# Tuning a minibinder against a bacterial thioesterase domain

A tyrosine at the end of a beta strand is the landmark of this site on the target, a bacterial thioesterase domain-containing protein. The strand leading up to it mixes hydrophobic and polar residues, and a nearby helix adds more nonpolar surface. Every structure and binding change described here was predicted by a computational model, and none was observed experimentally.

Target sequence: MFLKDYDVNRSQFSFFTEINTRWRDLDAFNHINHAMYLTYLETGRFDFLNDIKEIKKSLIMASISIDYHKQGYHPSKLFIGQKIVSIGNTSFKMLASIFNNEEDLPLVSSLTVLVCFDFKKQKSFPVPEIIRNKIN

Starting minibinder, 93 residues: DKFSDMFAAPLFAGNVMVAVGIDSKGNVTIIIYDGDEVIELELNLKEPSEDQLKKIVEKYPNAKAKKGELEIDIKGHTLKVEIEKNSLEIELS

In silico complex, binder last:
């Protein structure tokens, strides 16, 4: 499934990371810089996985797809919804959306493919059960 | 300013690491660590110039680029970047 095939609205998520924007997050047109959304998405992704020790050292990103639906502004409070939508042998996909305040439609949605990878052995490894148990 | 368009998380394949920064005008900065050296590429994917494409092909002879799409072969791995009006796709495989 591609990103466009998912429902990305607020009701699809039960886990959220809250971020307050900063003036420095804006581009020259007073919109949130598209690159900043990548940082926000990463923050929410690792917040979702925060209860798994040293997970950052064992994941690589194989791909990311992002849809920019509408512009974001400062000041605003953003809510980053995250969920796991599929799990393979050594990889899993995370769906994420960024919402302004209480809005039901996202500013940004994304689908990220992550691979469980042992950098010491230079090999992928099976997705741990602790990650598999987060697919709800 | 000059980092306002940085990619938040790098992509990895083997010993290759790639970071992609893209602004709203389609200007792209790609930082590649290929295991030996750091290479910086710059181009406008929406309106690529012949000089930008020439520099990329000089470093990566099998590179493929057209409006909104870039594919580079880096030490046996493939970087793909696709930009449309409202979407971005980056893959390193």
């Amino acid at each position: 499934m591609f990103l466009k095939d998912y429902d990305v609205n607020r009701s699809q998520f039960s886990f959220f990371t809250e971020i307050n924007t900063r003036w420095r997050d804006l581009d020259a047109f007073n919109h949130i810089n598209h690159a900043m959304y990548l940082t926000y998405l990463e923050t929410g992704r690792f917040d979702f996985l925060n209860d798994i020790k040293e997970i950052k050292k064992s994941l690589i990103m194989a791909s990311i797809s992002i849809d920019y639906h509408k512009q974001g502004y400062h000041p605003s409070k953003l809510f980053i919804g995250q969920k796991i939508v599929s799990i393979g042998n050594t990889s899993f996909k995370m769906l994420a959306s960024i919402f302004n305040n209480e809005e039901d439609l996202p500013l940004v949605s994304s689908l990220t493919v992550l691979v469980c990878f042992d950098f010491k052995k230079q090999k992928s490894f099976p997705v741990p059960e602790i990650i598999r148990n987060k697919i709800n | 300013d000059k980092f306002s368009d940085m990619f938040a998380a790098p992509l990895f394949a083997g010993n290759v690491m790639v970071a992609v920064g893209i602004d709203s005008k389609g200007n792209v900065t790609i930082i590649i660590y290929d295991g030996d050296e750091v290479i910086e590429l710059e181009l406008n994917l929406k309106e690529p110039s012949e000089d930008q494409l020439k520099k990329i092909v000089e470093k990566y002879p099998n590179a493929k680029a057209k409006k909104g799409e870039l594919e580079i072969d880096i030490k046996g791995h493939t970087l793909k970047v696709e930009i449309e009006k409202n979407s971005l796709e980056i893959e390193l495989s």

In the starting model, binder strand 8 paired with the target strand. Binder L88, I90 and L92 made backbone hydrogen bonds to target I66, I64 and A62, respectively, and the binder loop residue N86 extended that ladder to target Y68. From binder strand 1, F7 and A8 rested against target L38, L11 against target M61 and A62, and F12 against target I60.

A script chose the mutations and applied them to the current lead, meaning the best design up to that point. All mutations were in the binder.

## Round 1: I22V/E91F

For predicted binding, I22V/E91F was harmful. I22, on strand 2, had only grazed target A35, while E91, on strand 8, had rested against target S63. The variant could not be placed reliably on the target, so neither mutation could be singled out.

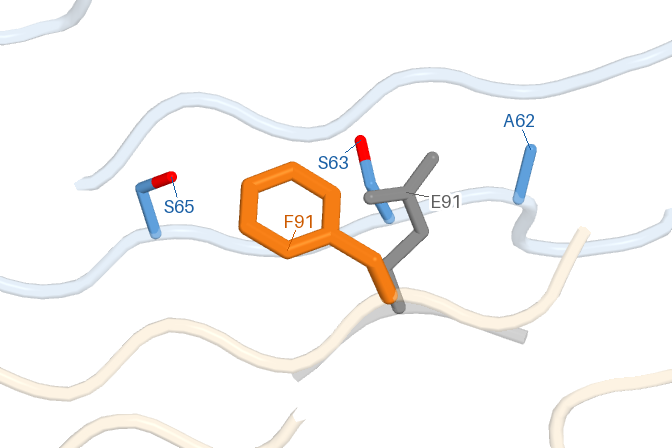
E91F beside target A62, S63 and S65, with the old side chain in gray, the new one in orange and target residues in blue. These views use one predicted model apiece and draw its polar contacts as dashes; the text follows the consensus of the predictions, so the two can differ.

## Round 2: E89R

The E89R variant was predicted to engage the target less strongly than the current lead, still the starting design. E89, on strand 8, had made only glancing contact with target I64 and S65. Reversing its charge left no dependable model of the complex, so the contacts offered no explanation.

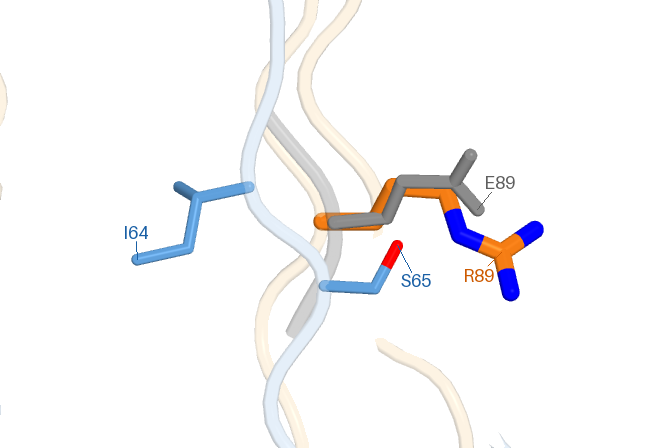
E89R near target I64 and S65, with the variant laid onto the earlier design's pose.

## Round 3: F7M/I90R

Introduced into the current lead, F7M/I90R produced a loss in modelled binding. F7 had leaned on target L38, and I90 had met target I64 through both backbone and side chain. No trustworthy pose emerged. A charged arginine would plausibly suit that hydrophobic neighbor poorly, but the two mutations were not separated.

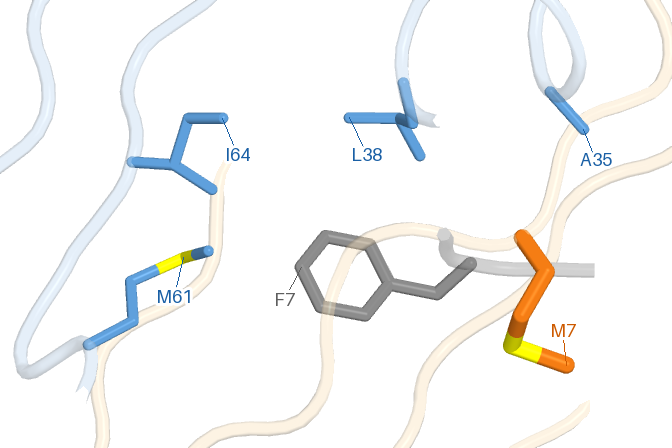
F7M with target A35, L38, M61 and I64, the variant overlaid on the earlier pose.

## Round 4: E89H

The E89H mutation compromised predicted affinity. Histidine replaced the negative charge near target I64 and S65 with a mostly neutral ring. As with arginine, the binder's placement became uncertain, so removing the glutamate was not enough to help the starting design.

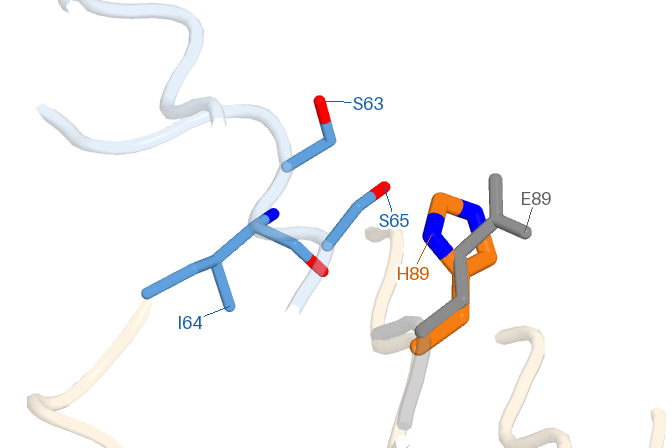
E89H near target S63, I64 and S65, the variant overlaid on the earlier pose.

## Round 5: L11Q/L88I

For computed binding, L11Q/L88I was detrimental. L11 had covered target M61 and A62, and L88 had lain against target I66 while pairing with its backbone. Glutamine adds polarity, and isoleucine moves a branch closer to the backbone. Either might have disturbed these nonpolar contacts, but there was no reliable pose to check.

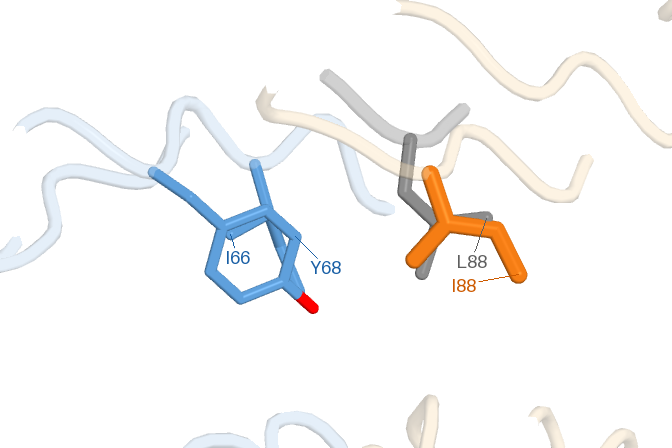
L88I beside target I66 and Y68, the variant overlaid on the earlier pose.

## Round 6: L88R

The L88R variant was predicted to bind less strongly than the current lead, and it had no well-defined position on the target. Leucine had offered target I66 a hydrophobic partner, a role that a long, charged side chain probably filled poorly. The starting design remained the lead.

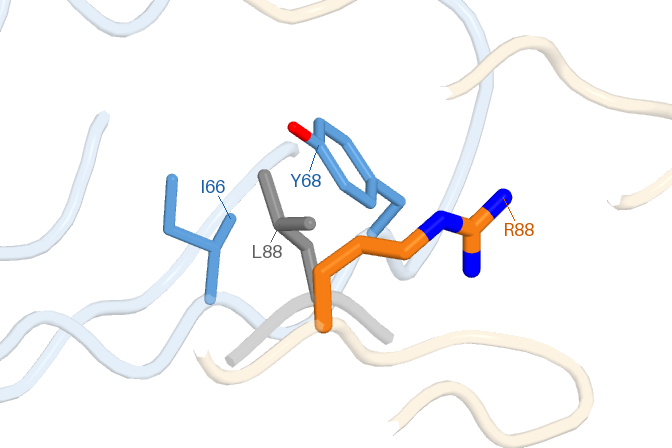
L88R with target I66 and Y68.

## Round 7: P10T

Added to the current lead, P10T produced a gain in predicted binding and was carried forward. Both proline and threonine merely brushed target M61, so direct contacts did not explain it. Proline lacks a backbone NH and often distorts sheets, whereas threonine favors them, so a more regular strand 1 is a reasonable inference.

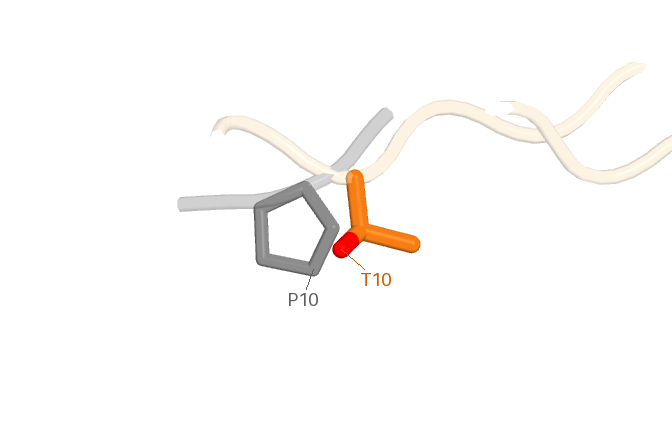
P10T, with no target residue close enough to be drawn.

## Round 8: E89R

The E89R mutation, now made alongside T10, boosted predicted affinity and joined the lead. Where glutamate had skimmed target I64 and S65, arginine lay along S65, hydrogen-bonded to the backbone of target I66 and formed a salt bridge with target D67. Its length and positive charge seemed well suited to this polar patch.

The same mutation had lost in round 2, and only P10T distinguished the two backgrounds. A rejected mutation can deserve another try once the scaffold changes.

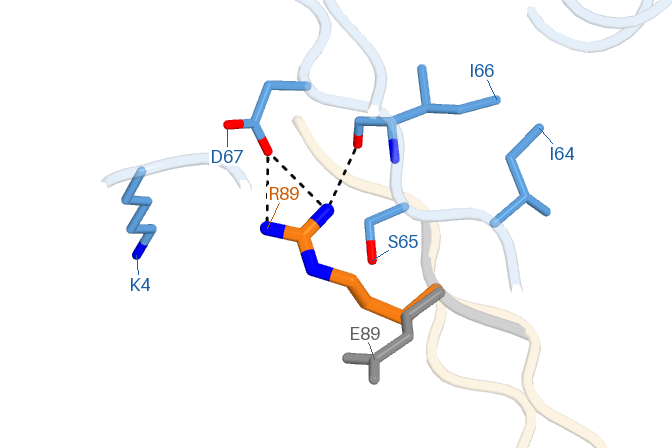
E89R among target K4, I64, S65, I66 and D67.

## Round 9: N86I/R89L

For modelled binding, N86I/R89L was severely harmful, and no credible pose remained. Leucine could not reproduce the salt bridge from R89 to target D67. N86 had bonded to target Y68 through its backbone, and a branched isoleucine may have disfavored the necessary loop shape. Either mutation could have driven the drop.

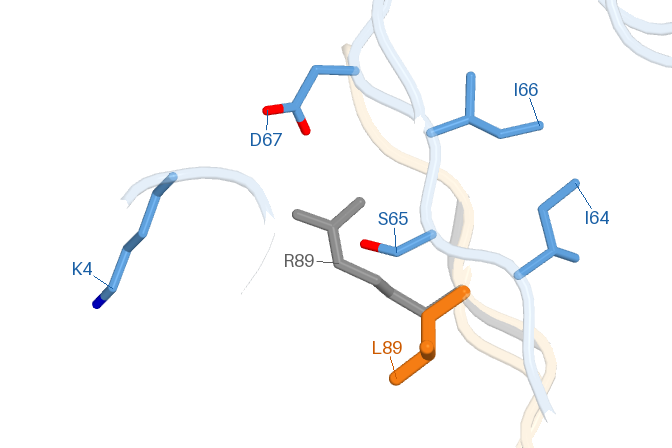
R89L with target K4, I64, S65, I66 and D67.

## Round 10: L88T

The L88T variant engaged the target less strongly than the current lead in the model. Threonine kept the backbone bond to target I66, but traded leucine's packing against target L38 and I66 for contact with target Y68. Binder L11 also lost contact with target A62. This suggested that the side chain at 88 mattered even with its strand pairing intact.

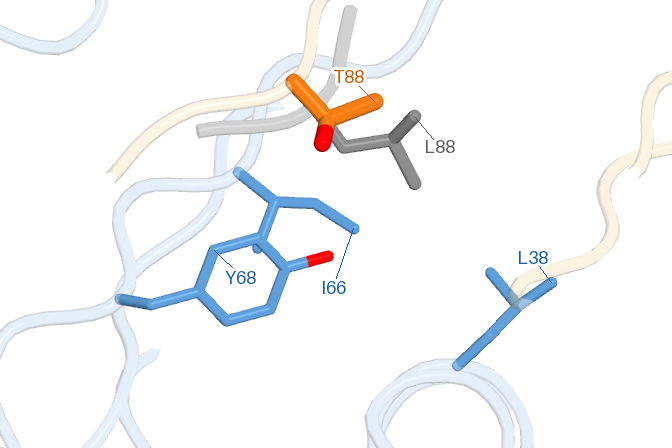
L88T beside target L38, I66 and Y68.

## Round 11: T10Y/E91Y

Introduced into the current lead, T10Y/E91Y lowered predicted binding. Y10, like threonine, scarcely reached target M61. Y91 kept the contact with target S63 and added a hydrogen bond to target S65, while binder L11 came away from target A62. An extra hydrogen bond did not guarantee a better design.

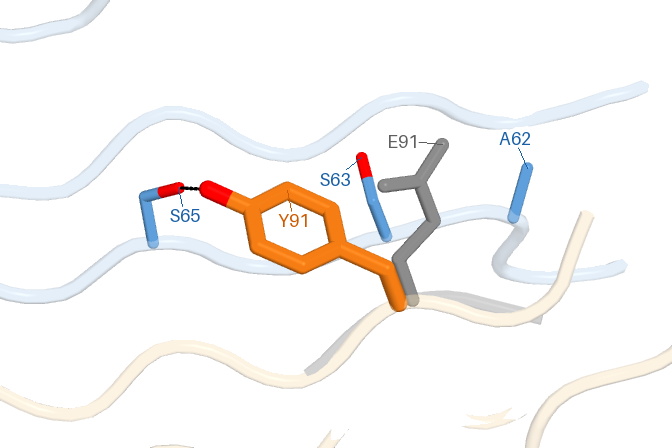
E91Y near target A62, S63 and S65.

## Round 12: I22L

The I22L mutation left predicted affinity about the same and was not kept. Both isomers made only marginal contact with target A35, consistent with a conservative swap at the fringe of the interface.

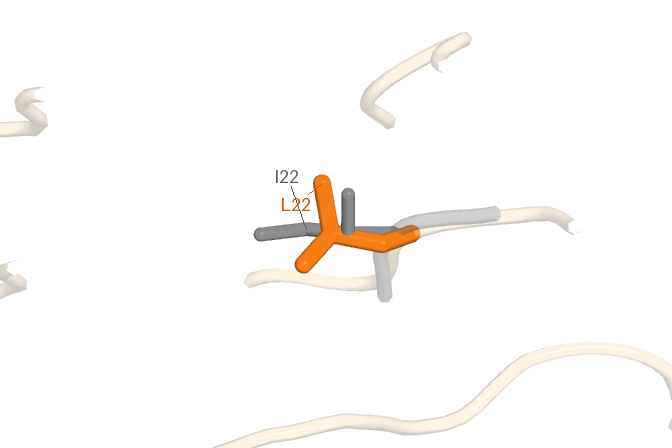
I22L, with no target residue near enough to be drawn.

## Round 13: A9S/I90H

For predicted binding, A9S/I90H was very damaging, and the complex could not be modelled with confidence. A9 had hardly touched target M61, whereas I90 had sat against target I64 in the paired strand. As in round 3, suspicion fell on a polar replacement at 90, though again a second mutation prevented a firm assignment.

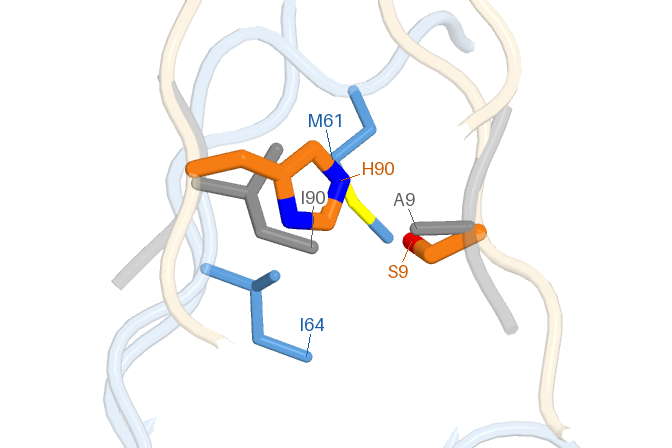
I90H and A9S with target M61 and I64, the variant overlaid on the earlier pose.

## Round 14: F7M/A8V

The F7M/A8V variant was predicted to engage the target more strongly than the current lead, and replaced it. By this stage F7 had no consistent target contact, whereas M7 reached target A35, L38 and I66. V8, like alanine, only grazed target L38.

Flexible methionine may have fitted between the target's helix and strand better than a rigid ring, although valine's preference for strands could also have helped. F7M had been part of a losing pair in round 3, with a different partner and background.

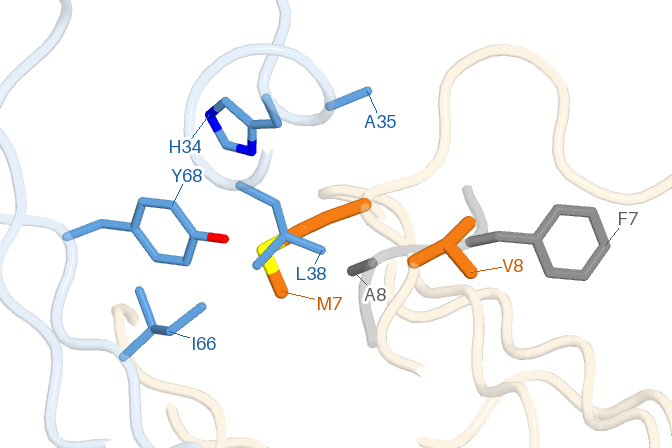
F7M/A8V with target H34, A35, L38, I66 and Y68, the old binder laid onto the new pose.

## Round 15: M7F/L53Y

Made in the current lead, M7F/L53Y produced a loss in computed binding. Phenylalanine retained contact with target A35 but gave up L38 and I66. Position 53, on binder helix 1, had no persistent target contact either way. Binder E84 lost its contacts with target M1 and F2, and binder S87 also left F2.

R89 regained its bonds to target I66 and D67, which the current lead no longer showed, yet this did not compensate. The result supported methionine at 7 without isolating it.

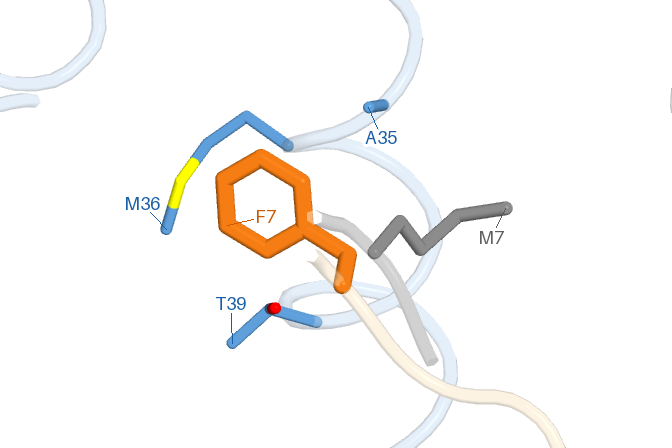
M7F near target A35, M36 and T39, the old binder laid onto the new pose.

## Round 16: L88R/R89Q

The L88R/R89Q pair sharply compromised predicted affinity. R88 preserved the backbone bond to target I66. R89 had lain against target F2 and S65 and hydrogen-bonded to the serine, but Q89 only skimmed target I64 and S65. Binder L11 lost target M61, and binder E84 lost target M1 and F2, although binder S87 picked up target D67.

L88R alone had already fared poorly in round 6, so the drop could not be pinned on glutamine.

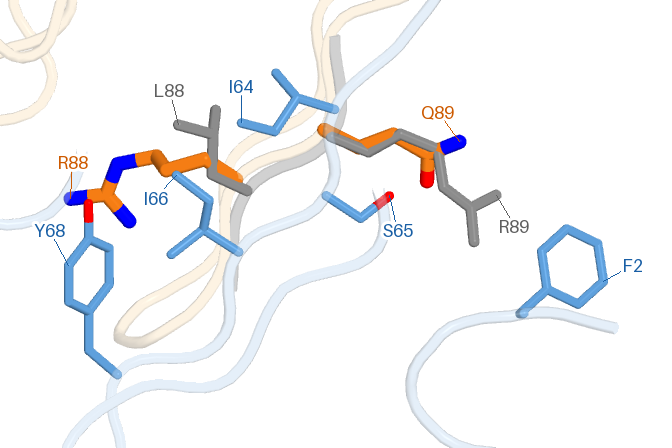
L88R/R89Q among target F2, I64, S65, I66 and Y68.

## Round 17: L92F

For modelled binding, L92F was unfavorable. The backbone bond to target A62 survived, but binder M7 lost target I66, and binder E84 lost target M1 and F2. The bulkier ring may have shifted the binder enough to loosen these distant contacts.

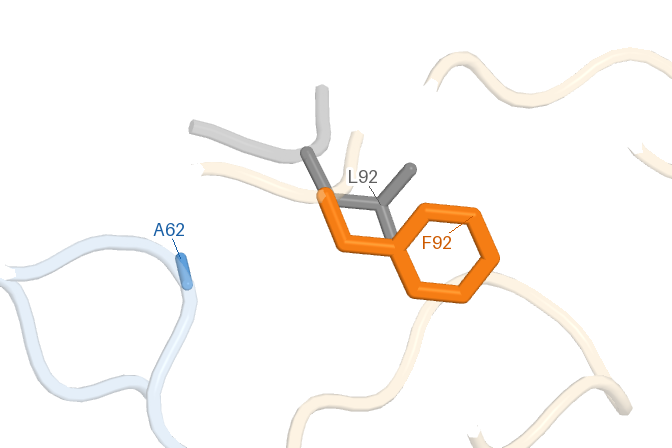
L92F beside target A62.

## Round 18: I22V/K67P

The I22V/K67P variant was predicted to bind more strongly than the current lead and was kept. Neither position made lasting contact with the target before or after, so the contacts did not explain the gain. Proline might have stiffened the binder loop at 67, or valine might have adjusted internal packing, but neither was tested alone.

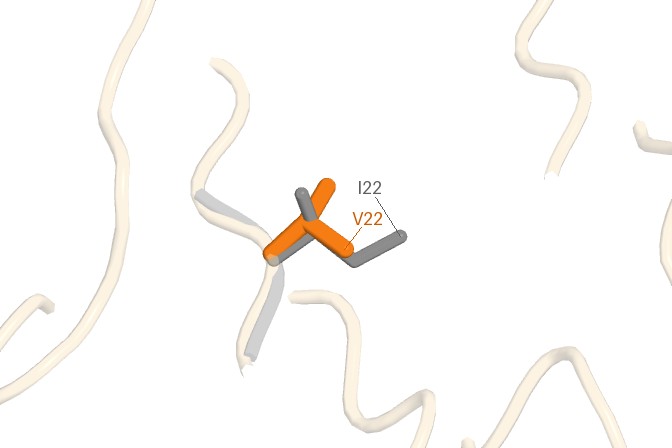
I22V, with no target residue close enough to appear.

## The final design

The best design overall came from round 18 and carried F7M/A8V/P10T/I22V/K67P/E89R. Its predicted binding was far better than the starting design's, and its interface was modelled with confidence.

Final sequence: DKFSDMMVATLFAGNVMVAVGVDSKGNVTIIIYDGDEVIELELNLKEPSEDQLKKIVEKYPNAKAKPGELEIDIKGHTLKVEIEKNSLRIELS

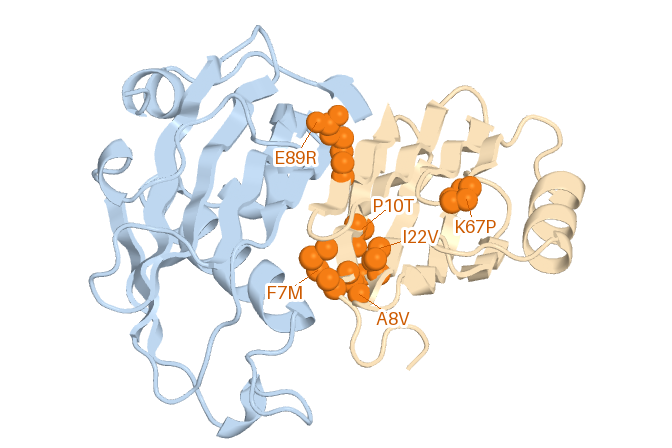
The whole final complex, with the target in pale blue, the binder in pale orange and side chains that differ from the start as orange spheres.

## What this target wants from a binder

The predictions favored a binder that paired with the target strand, with backbone bonds from binder N86, L88, I90 and L92 to target Y68, I66, I64 and A62. Leucine beat arginine and threonine at 88, and phenylalanine at 92. Isoleucine looked safest at 90, though only paired mutations tested it. These aliphatic residues showed only backbone bonds in the final model, so their side chains may have served partly to position the strand.

On binder strand 1, the models favored hydrophobic contacts: M7 against target L38 and I66, L11 against target M61 and A62, and F12 against target I60, with a backbone bond to M61. Threonine was preferred over proline at 10.

With that threonine present, arginine was favored at 89. It finished against target F2 and S65, without its earlier salt bridge. Binder E82, E84 and S87 also gathered around target F2, with E84 hydrogen-bonded to the backbone of target M1 and S87 to target D67, while binder E91 rested on target S63.

The predictions argued against charged or polar residues at 88 and an aromatic ring at 92. More tentatively, they disfavored polar residues at 11 and 90, aromatics at 91 and isoleucine at 86.